Target, a bacterial DUF1905 domain-containing protein: MSYRFSAKIWQYKTAGGWYFVSVPERLSKEIRKCNKDLEQGWGRLKARVKTGSSEWDTAIWYDSKMVSYILPLNAPIRRKENLITGMRIVVEVRV

Starting binder, a nanobody (VHH) of 113 residues: QVQLQESGGGLVQPGGSLRLSCAASGTIDGLINMGWYRQAPGKERELVASIRYNGDTKYAESVEGRFTISRDNVKNTLYLQMNSLKPEDTAMYYCRDLVTGSWGQGTQVTVSS

Predicted structure:
């Protein structure tokens, strides 16, 4: 299944930290309902992600406190797509 | 590609302790989500302990209370402190980067009765 959404880039801890987008809550509930039996530890789902001109394999994790999957954005992708904290991007996630 | 190198395995008597280390290098945004797995002869690889970006941890029931996962995000190193070791803990132990799915090469832990 492929899911498309817009989300803001956020950073966990400001120095040397990790960068993420959150999958919107309503969409996260749909993903989990359809894929719960495929989740690994920590609500991990394998995912293929597309944004801008980049497409790569990664994973998303369900965060019960946020009631959302979070998607990491690695440094090569951020550099290639000029992604920074606070920017809103369109993301396509295939699980 | 992240590279993972485990160390600290060895031969130990029942009741003993070992500390495993996993050094991460390569293209890294830090240790976001990491895990320790183990594989005993003739068995499938199983999750032993995991740690999330926010510090939350989980343990296999068989090791809870005896093993402690931790990491140093400055040094990009993951640790597993193994106390009160039992013969059934004998296995090859692997570090895994849960973002990329990459595995280390493993370090052998042998607990002789």

The site is a largely aromatic surface. Target strands supply Y12, W18, F20, W61 and I70, along with charged R44 and D63, while W42 lies in a loop and R78 in a helix. Numbering is sequential along each chain and follows no antibody scheme. All structures and binding effects described here are computed, not measured. Each mutant is made from the best design so far and compared with it.

After Y53F in CDR2, predicted affinity is about the same, and the mutation is not kept. Binder Y53 packs against target Y12, W18, F20 and I70 and hydrogen-bonds to D63. Phenylalanine keeps the ring without the hydroxyl, so that bond may be dispensable, although the mutant cannot be placed reliably on the target.

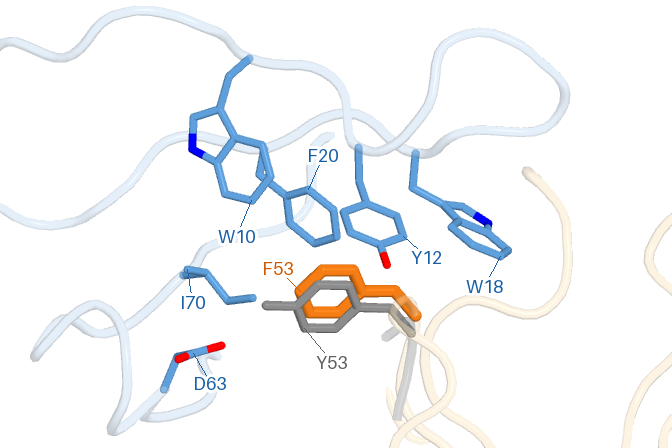
Y53F beside target Y12, W18, F20, D63 and I70, with the old side chain gray, the new one orange and target residues blue. Each close-up shows one of several predicted models, with close polar atoms joined by dashes; the text follows the consensus of the predictions, so the two can differ.

Modeling suggests that with S50F, also in CDR2, the binder retains its affinity. Serine both touches and hydrogen-bonds to target W42, whereas phenylalanine only packs against it. The larger nonpolar surface may offset the lost bond. S50 stays.

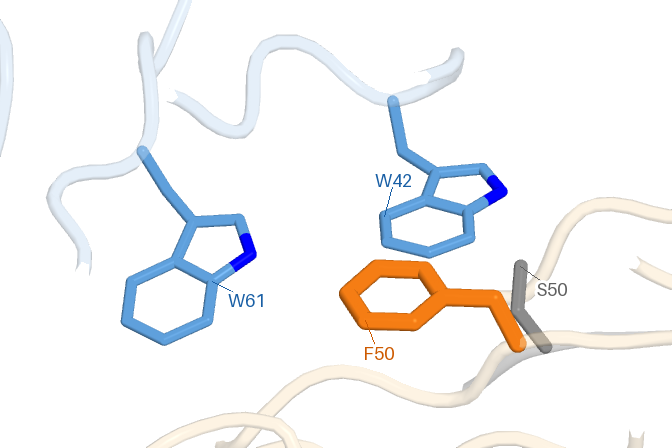
S50F with target W42 and W61.

With R96Q in CDR3, affinity will probably stay put. Binder R96 lies near target R44, a pairing of like charges. Glutamine removes that charge but finds no stable partner, and the contacts do not show why the relief brings no gain. R96 is retained.

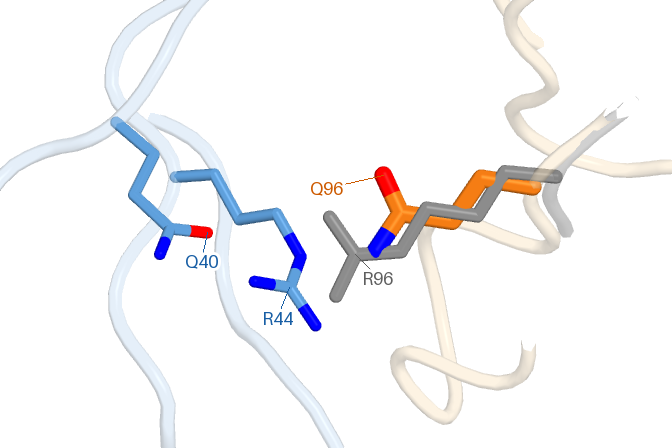
R96Q with target Q40 and R44.

After Y53R, predicted affinity is lower. The tyrosine's packing and hydrogen bond give way to an uncertain binding mode. Arginine could in principle pair with target D63, but a flexible, charged chain is probably a poor substitute for a ring among aromatic neighbors.

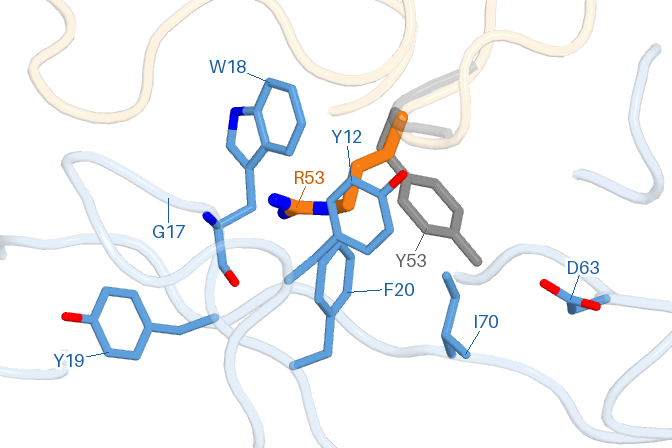
Y53R overlaid on the earlier pose, with target Y12, W18, F20, D63 and I70.

Modeling suggests that Y53N costs the binder affinity, and the complex is again poorly defined. Asparagine can form hydrogen bonds, but it is likely too short and polar to cover the target surface that tyrosine spans.

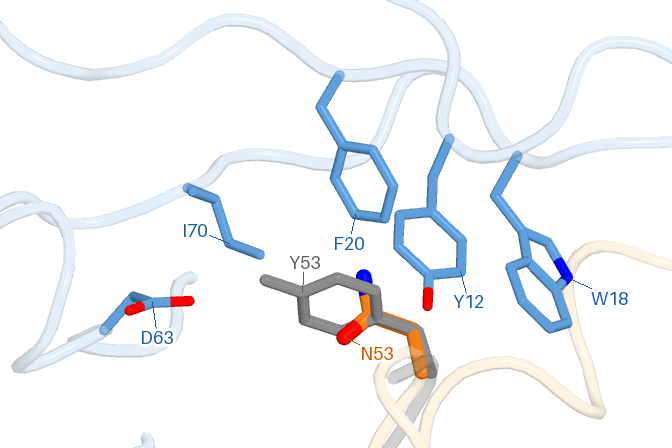
Y53N overlaid on the earlier pose, with target Y12, W18, F20, D63 and I70.

With N54S in CDR2, affinity is expected to change little. Asparagine rests against target Y12, which the smaller serine only grazes. Elsewhere, binder V99 gains contact with target P72, and binder S50 stops packing against W42. These small shifts may cancel, and N54 stays.

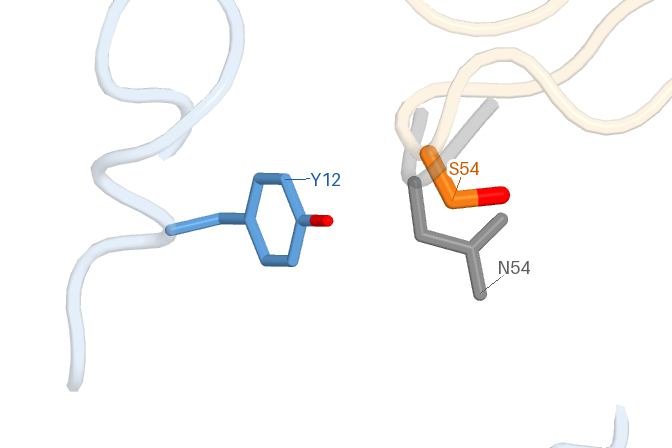
N54S with target Y12.

After D29N in CDR1, computed affinity is essentially unchanged. Aspartate forms a salt bridge with target R78, hydrogen-bonds to the A75 backbone and touches N74 and A75. Asparagine keeps only the backbone hydrogen bond to target W18. The contacts leave unexplained why these losses cost so little. The starting design remains the best so far.

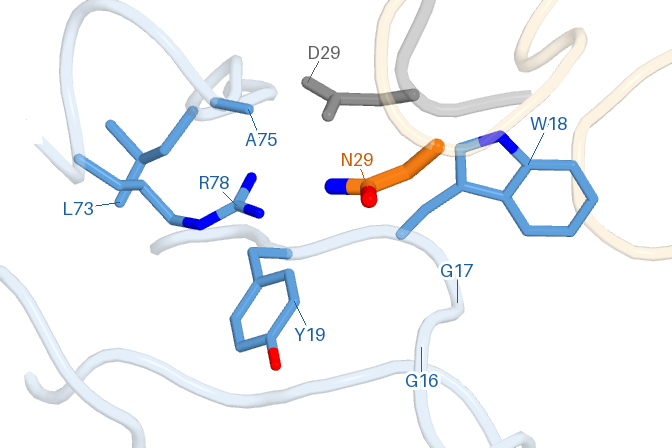
D29N with target W18, A75 and R78.

Modeling suggests that with I32L in CDR1, the binder gains affinity. Leucine preserves isoleucine's packing against target W18 and F20 and also reaches P72. Target W18 meanwhile gains contact with binder D29 and loses it with binder Y53. The two side chains are equal in size, so moving the branch farther from the backbone probably improves the fit. I32L is carried forward.

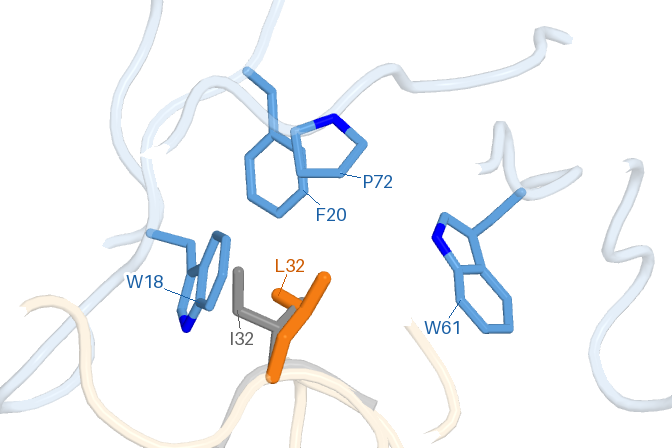
I32L with target W18, F20, W61 and P72.

With D56R in CDR2, affinity will probably decrease. Aspartate lies against target W42, while the mutant has no dependable docking position. Binder R52 and K58 also contact W42 in the starting design, so another long, positive side chain may crowd this region or repel them.

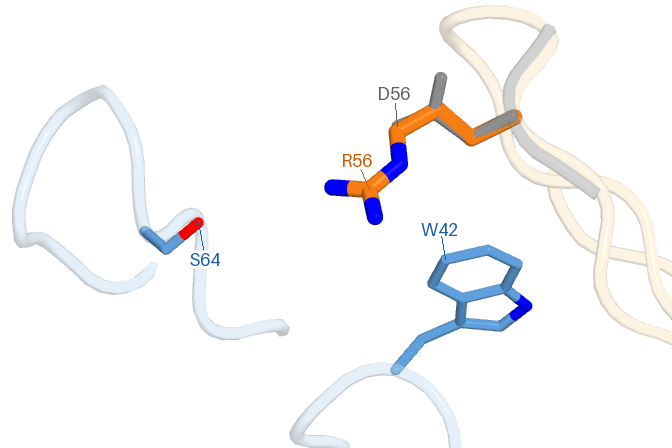
D56R overlaid on the earlier pose, with target W42 and S64.

After R52G in CDR2, predicted affinity is far lower. Arginine packs against target W42 and hydrogen-bonds to the Y62 backbone. Glycine has no side chain to do either and may also loosen the loop, which could explain why no clear binding mode emerges.

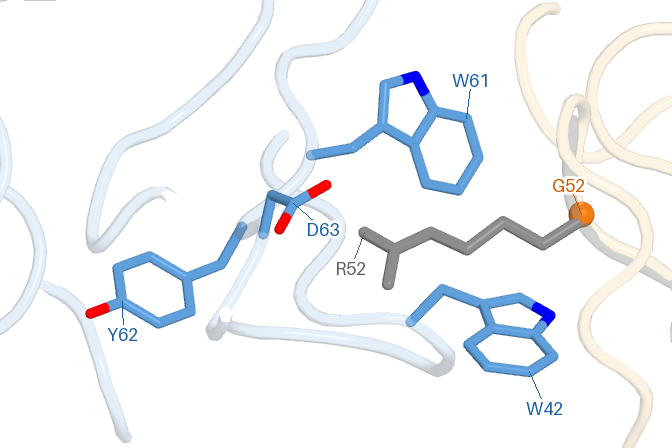
R52G overlaid on the earlier pose, with target W42, W61, Y62 and D63.

Modeling suggests that with Y53E the binder loses much of its affinity. Tyrosine here contacts target Y12, F20 and I70 and hydrogen-bonds to D63. The mutant's placement is uncertain, but glutamate would remove the ring and bring a negative charge toward D63, both probably unfavorable.

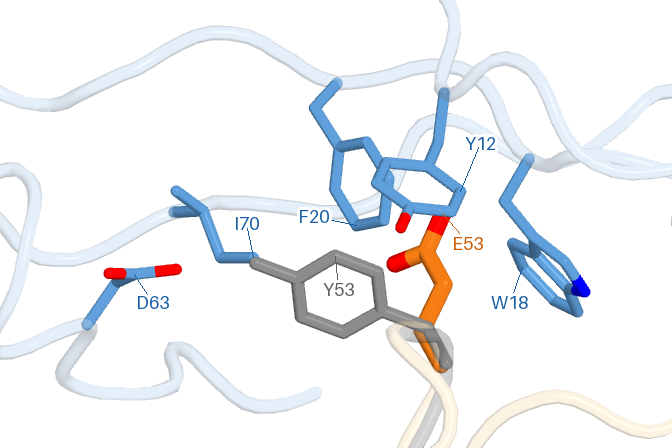
Y53E overlaid on the earlier pose, with target Y12, W18, F20, D63 and I70.

With Y53N, now on the I32L background, affinity is expected to fall sharply. Once more, the tyrosine's contacts give way to an unresolved complex. Of the replacements at this position, only phenylalanine holds its predicted affinity, which points to the aromatic ring as the useful feature.

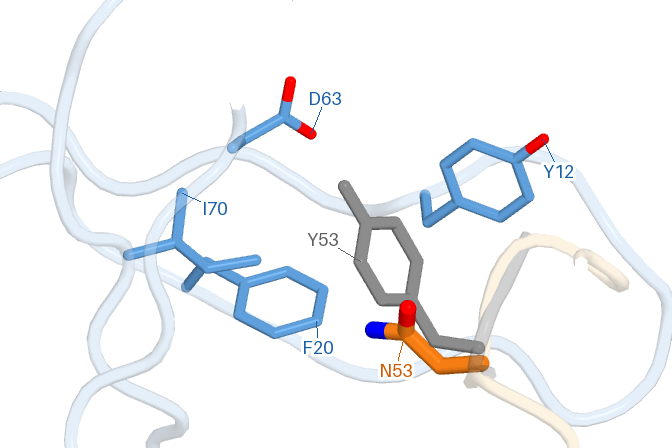
Y53N overlaid on the earlier pose, with target Y12, F20, D63 and I70.

After T57M in CDR2, computed affinity is lower. Both side chains merely brush target W42, so the extra length adds no packing. In CDR1, binder D29 loses its backbone hydrogen bond to target W18. The effect may be indirect, and the local contacts do not account for it.

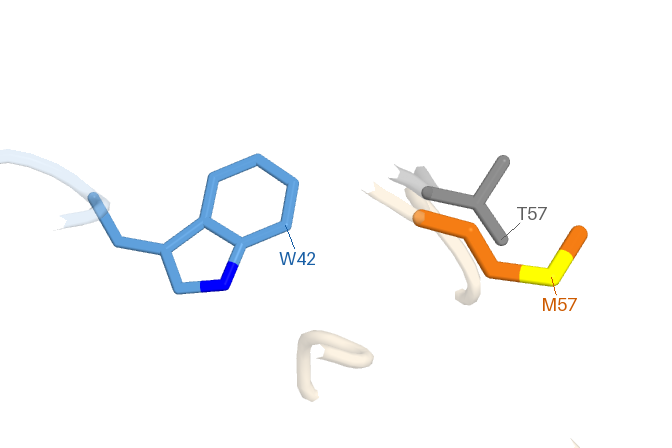
T57M with target W42.

Modeling suggests that L98T in CDR3 weakens binding, and the mutant's orientation is uncertain. Binder L98 makes a backbone hydrogen bond to target R44. Threonine could make that bond too, but a shorter, polar side chain branched next to the backbone may position the loop less well.

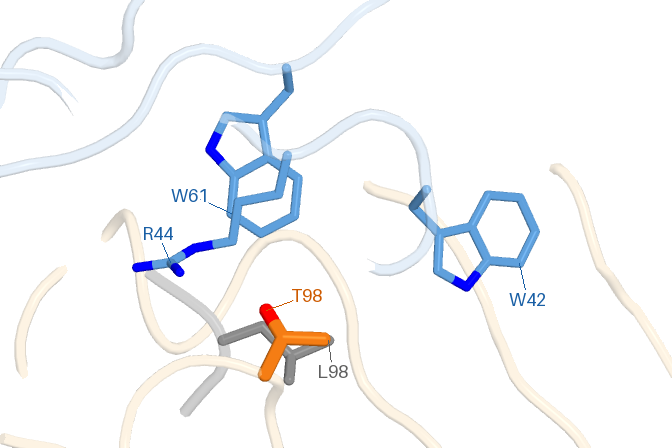
L98T overlaid on the earlier pose, with target W42, R44 and W61.

With N33F in CDR1, affinity will probably increase. Both residues pack against target W61, but phenylalanine offers a broad nonpolar face that likely suits the tryptophan better than an amide does. Binder Y53 and framework N73 also regain contact with target W18. N33F joins I32L in the best design so far.

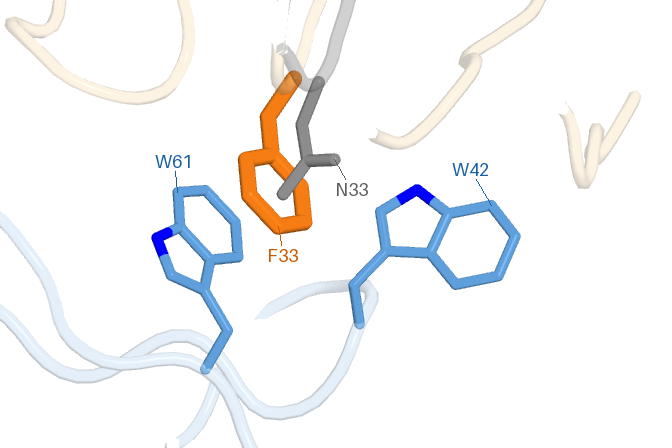
N33F with target W42 and W61.

After G101D in CDR3, predicted affinity is higher. Glycine makes only marginal contact with target R44, whereas aspartate forms salt bridges with both R44 and K46. Binder V99 also comes to rest against target P72. Matching this positive patch with a negative charge is the likely source of the gain, and G101D is kept.

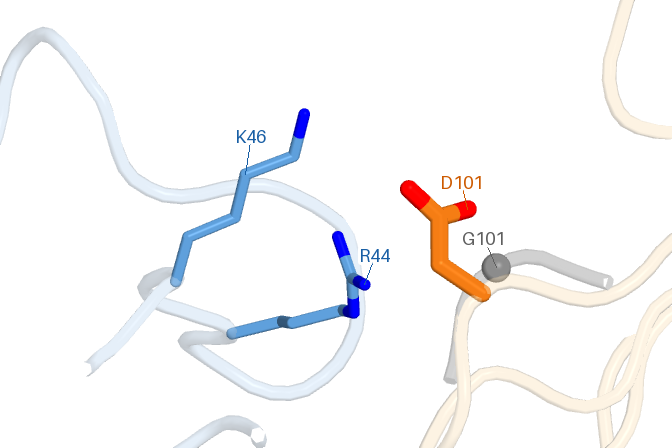
G101D with target R44 and K46.

Modeling suggests that with S50G the binder loses affinity. Serine's hydrogen bond to target W42 disappears, leaving only a glancing contact. Binder R52 trades a salt bridge with target D63 for hydrogen bonds to the W42 and Y62 backbones. Binder F33 gains contact with target F20, while binder D56 and L98 lose their packing against W42 and W61, respectively. Since phenylalanine is tolerated on the starting background, having a side chain against W42 may matter more than the hydrogen bond itself.

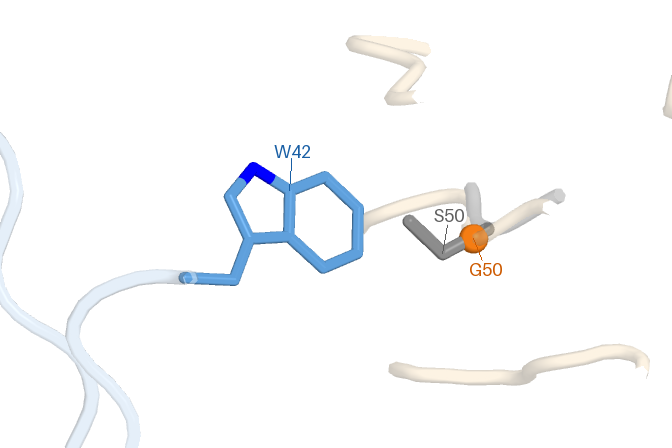
S50G with target W42.

The best design overall is I32L+N33F+G101D. Its predicted binding is far better than that of the starting design, although the modeled interface is only moderately certain.

Final binder: QVQLQESGGGLVQPGGSLRLSCAASGTIDGLLFMGWYRQAPGKERELVASIRYNGDTKYAESVEGRFTISRDNVKNTLYLQMNSLKPEDTAMYYCRDLVTDSWGQGTQVTVSS

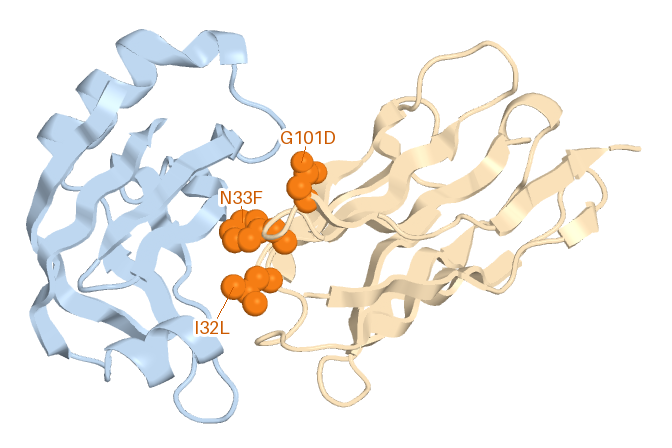
The final complex, with the target pale blue, the binder pale orange and the side chains that differ from the start as orange spheres.

The predictions favor a binder that covers this target's aromatic residues with well-fitting nonpolar side chains and meets its positive patch with an acid. In CDR1, that means leucine at 32 against target W18, F20 and P72, and phenylalanine at 33 against W61. In CDR2, they favor an aromatic ring at 53 against target Y12, W18, F20 and I70, and arginine at 52 between W42 and D63, with S50 and D56 also meeting W42. In CDR3, they favor leucine at 98 beside target R44 and W61, and aspartate at 101 paired with R44 and K46.

The same predictions argue against charged or small polar residues at binder position 53, glycine at 50 or 52, arginine at 56, methionine at 57 and threonine at 98. Positions 29, 54 and 96 appear more forgiving, though each is probed with only one substitution.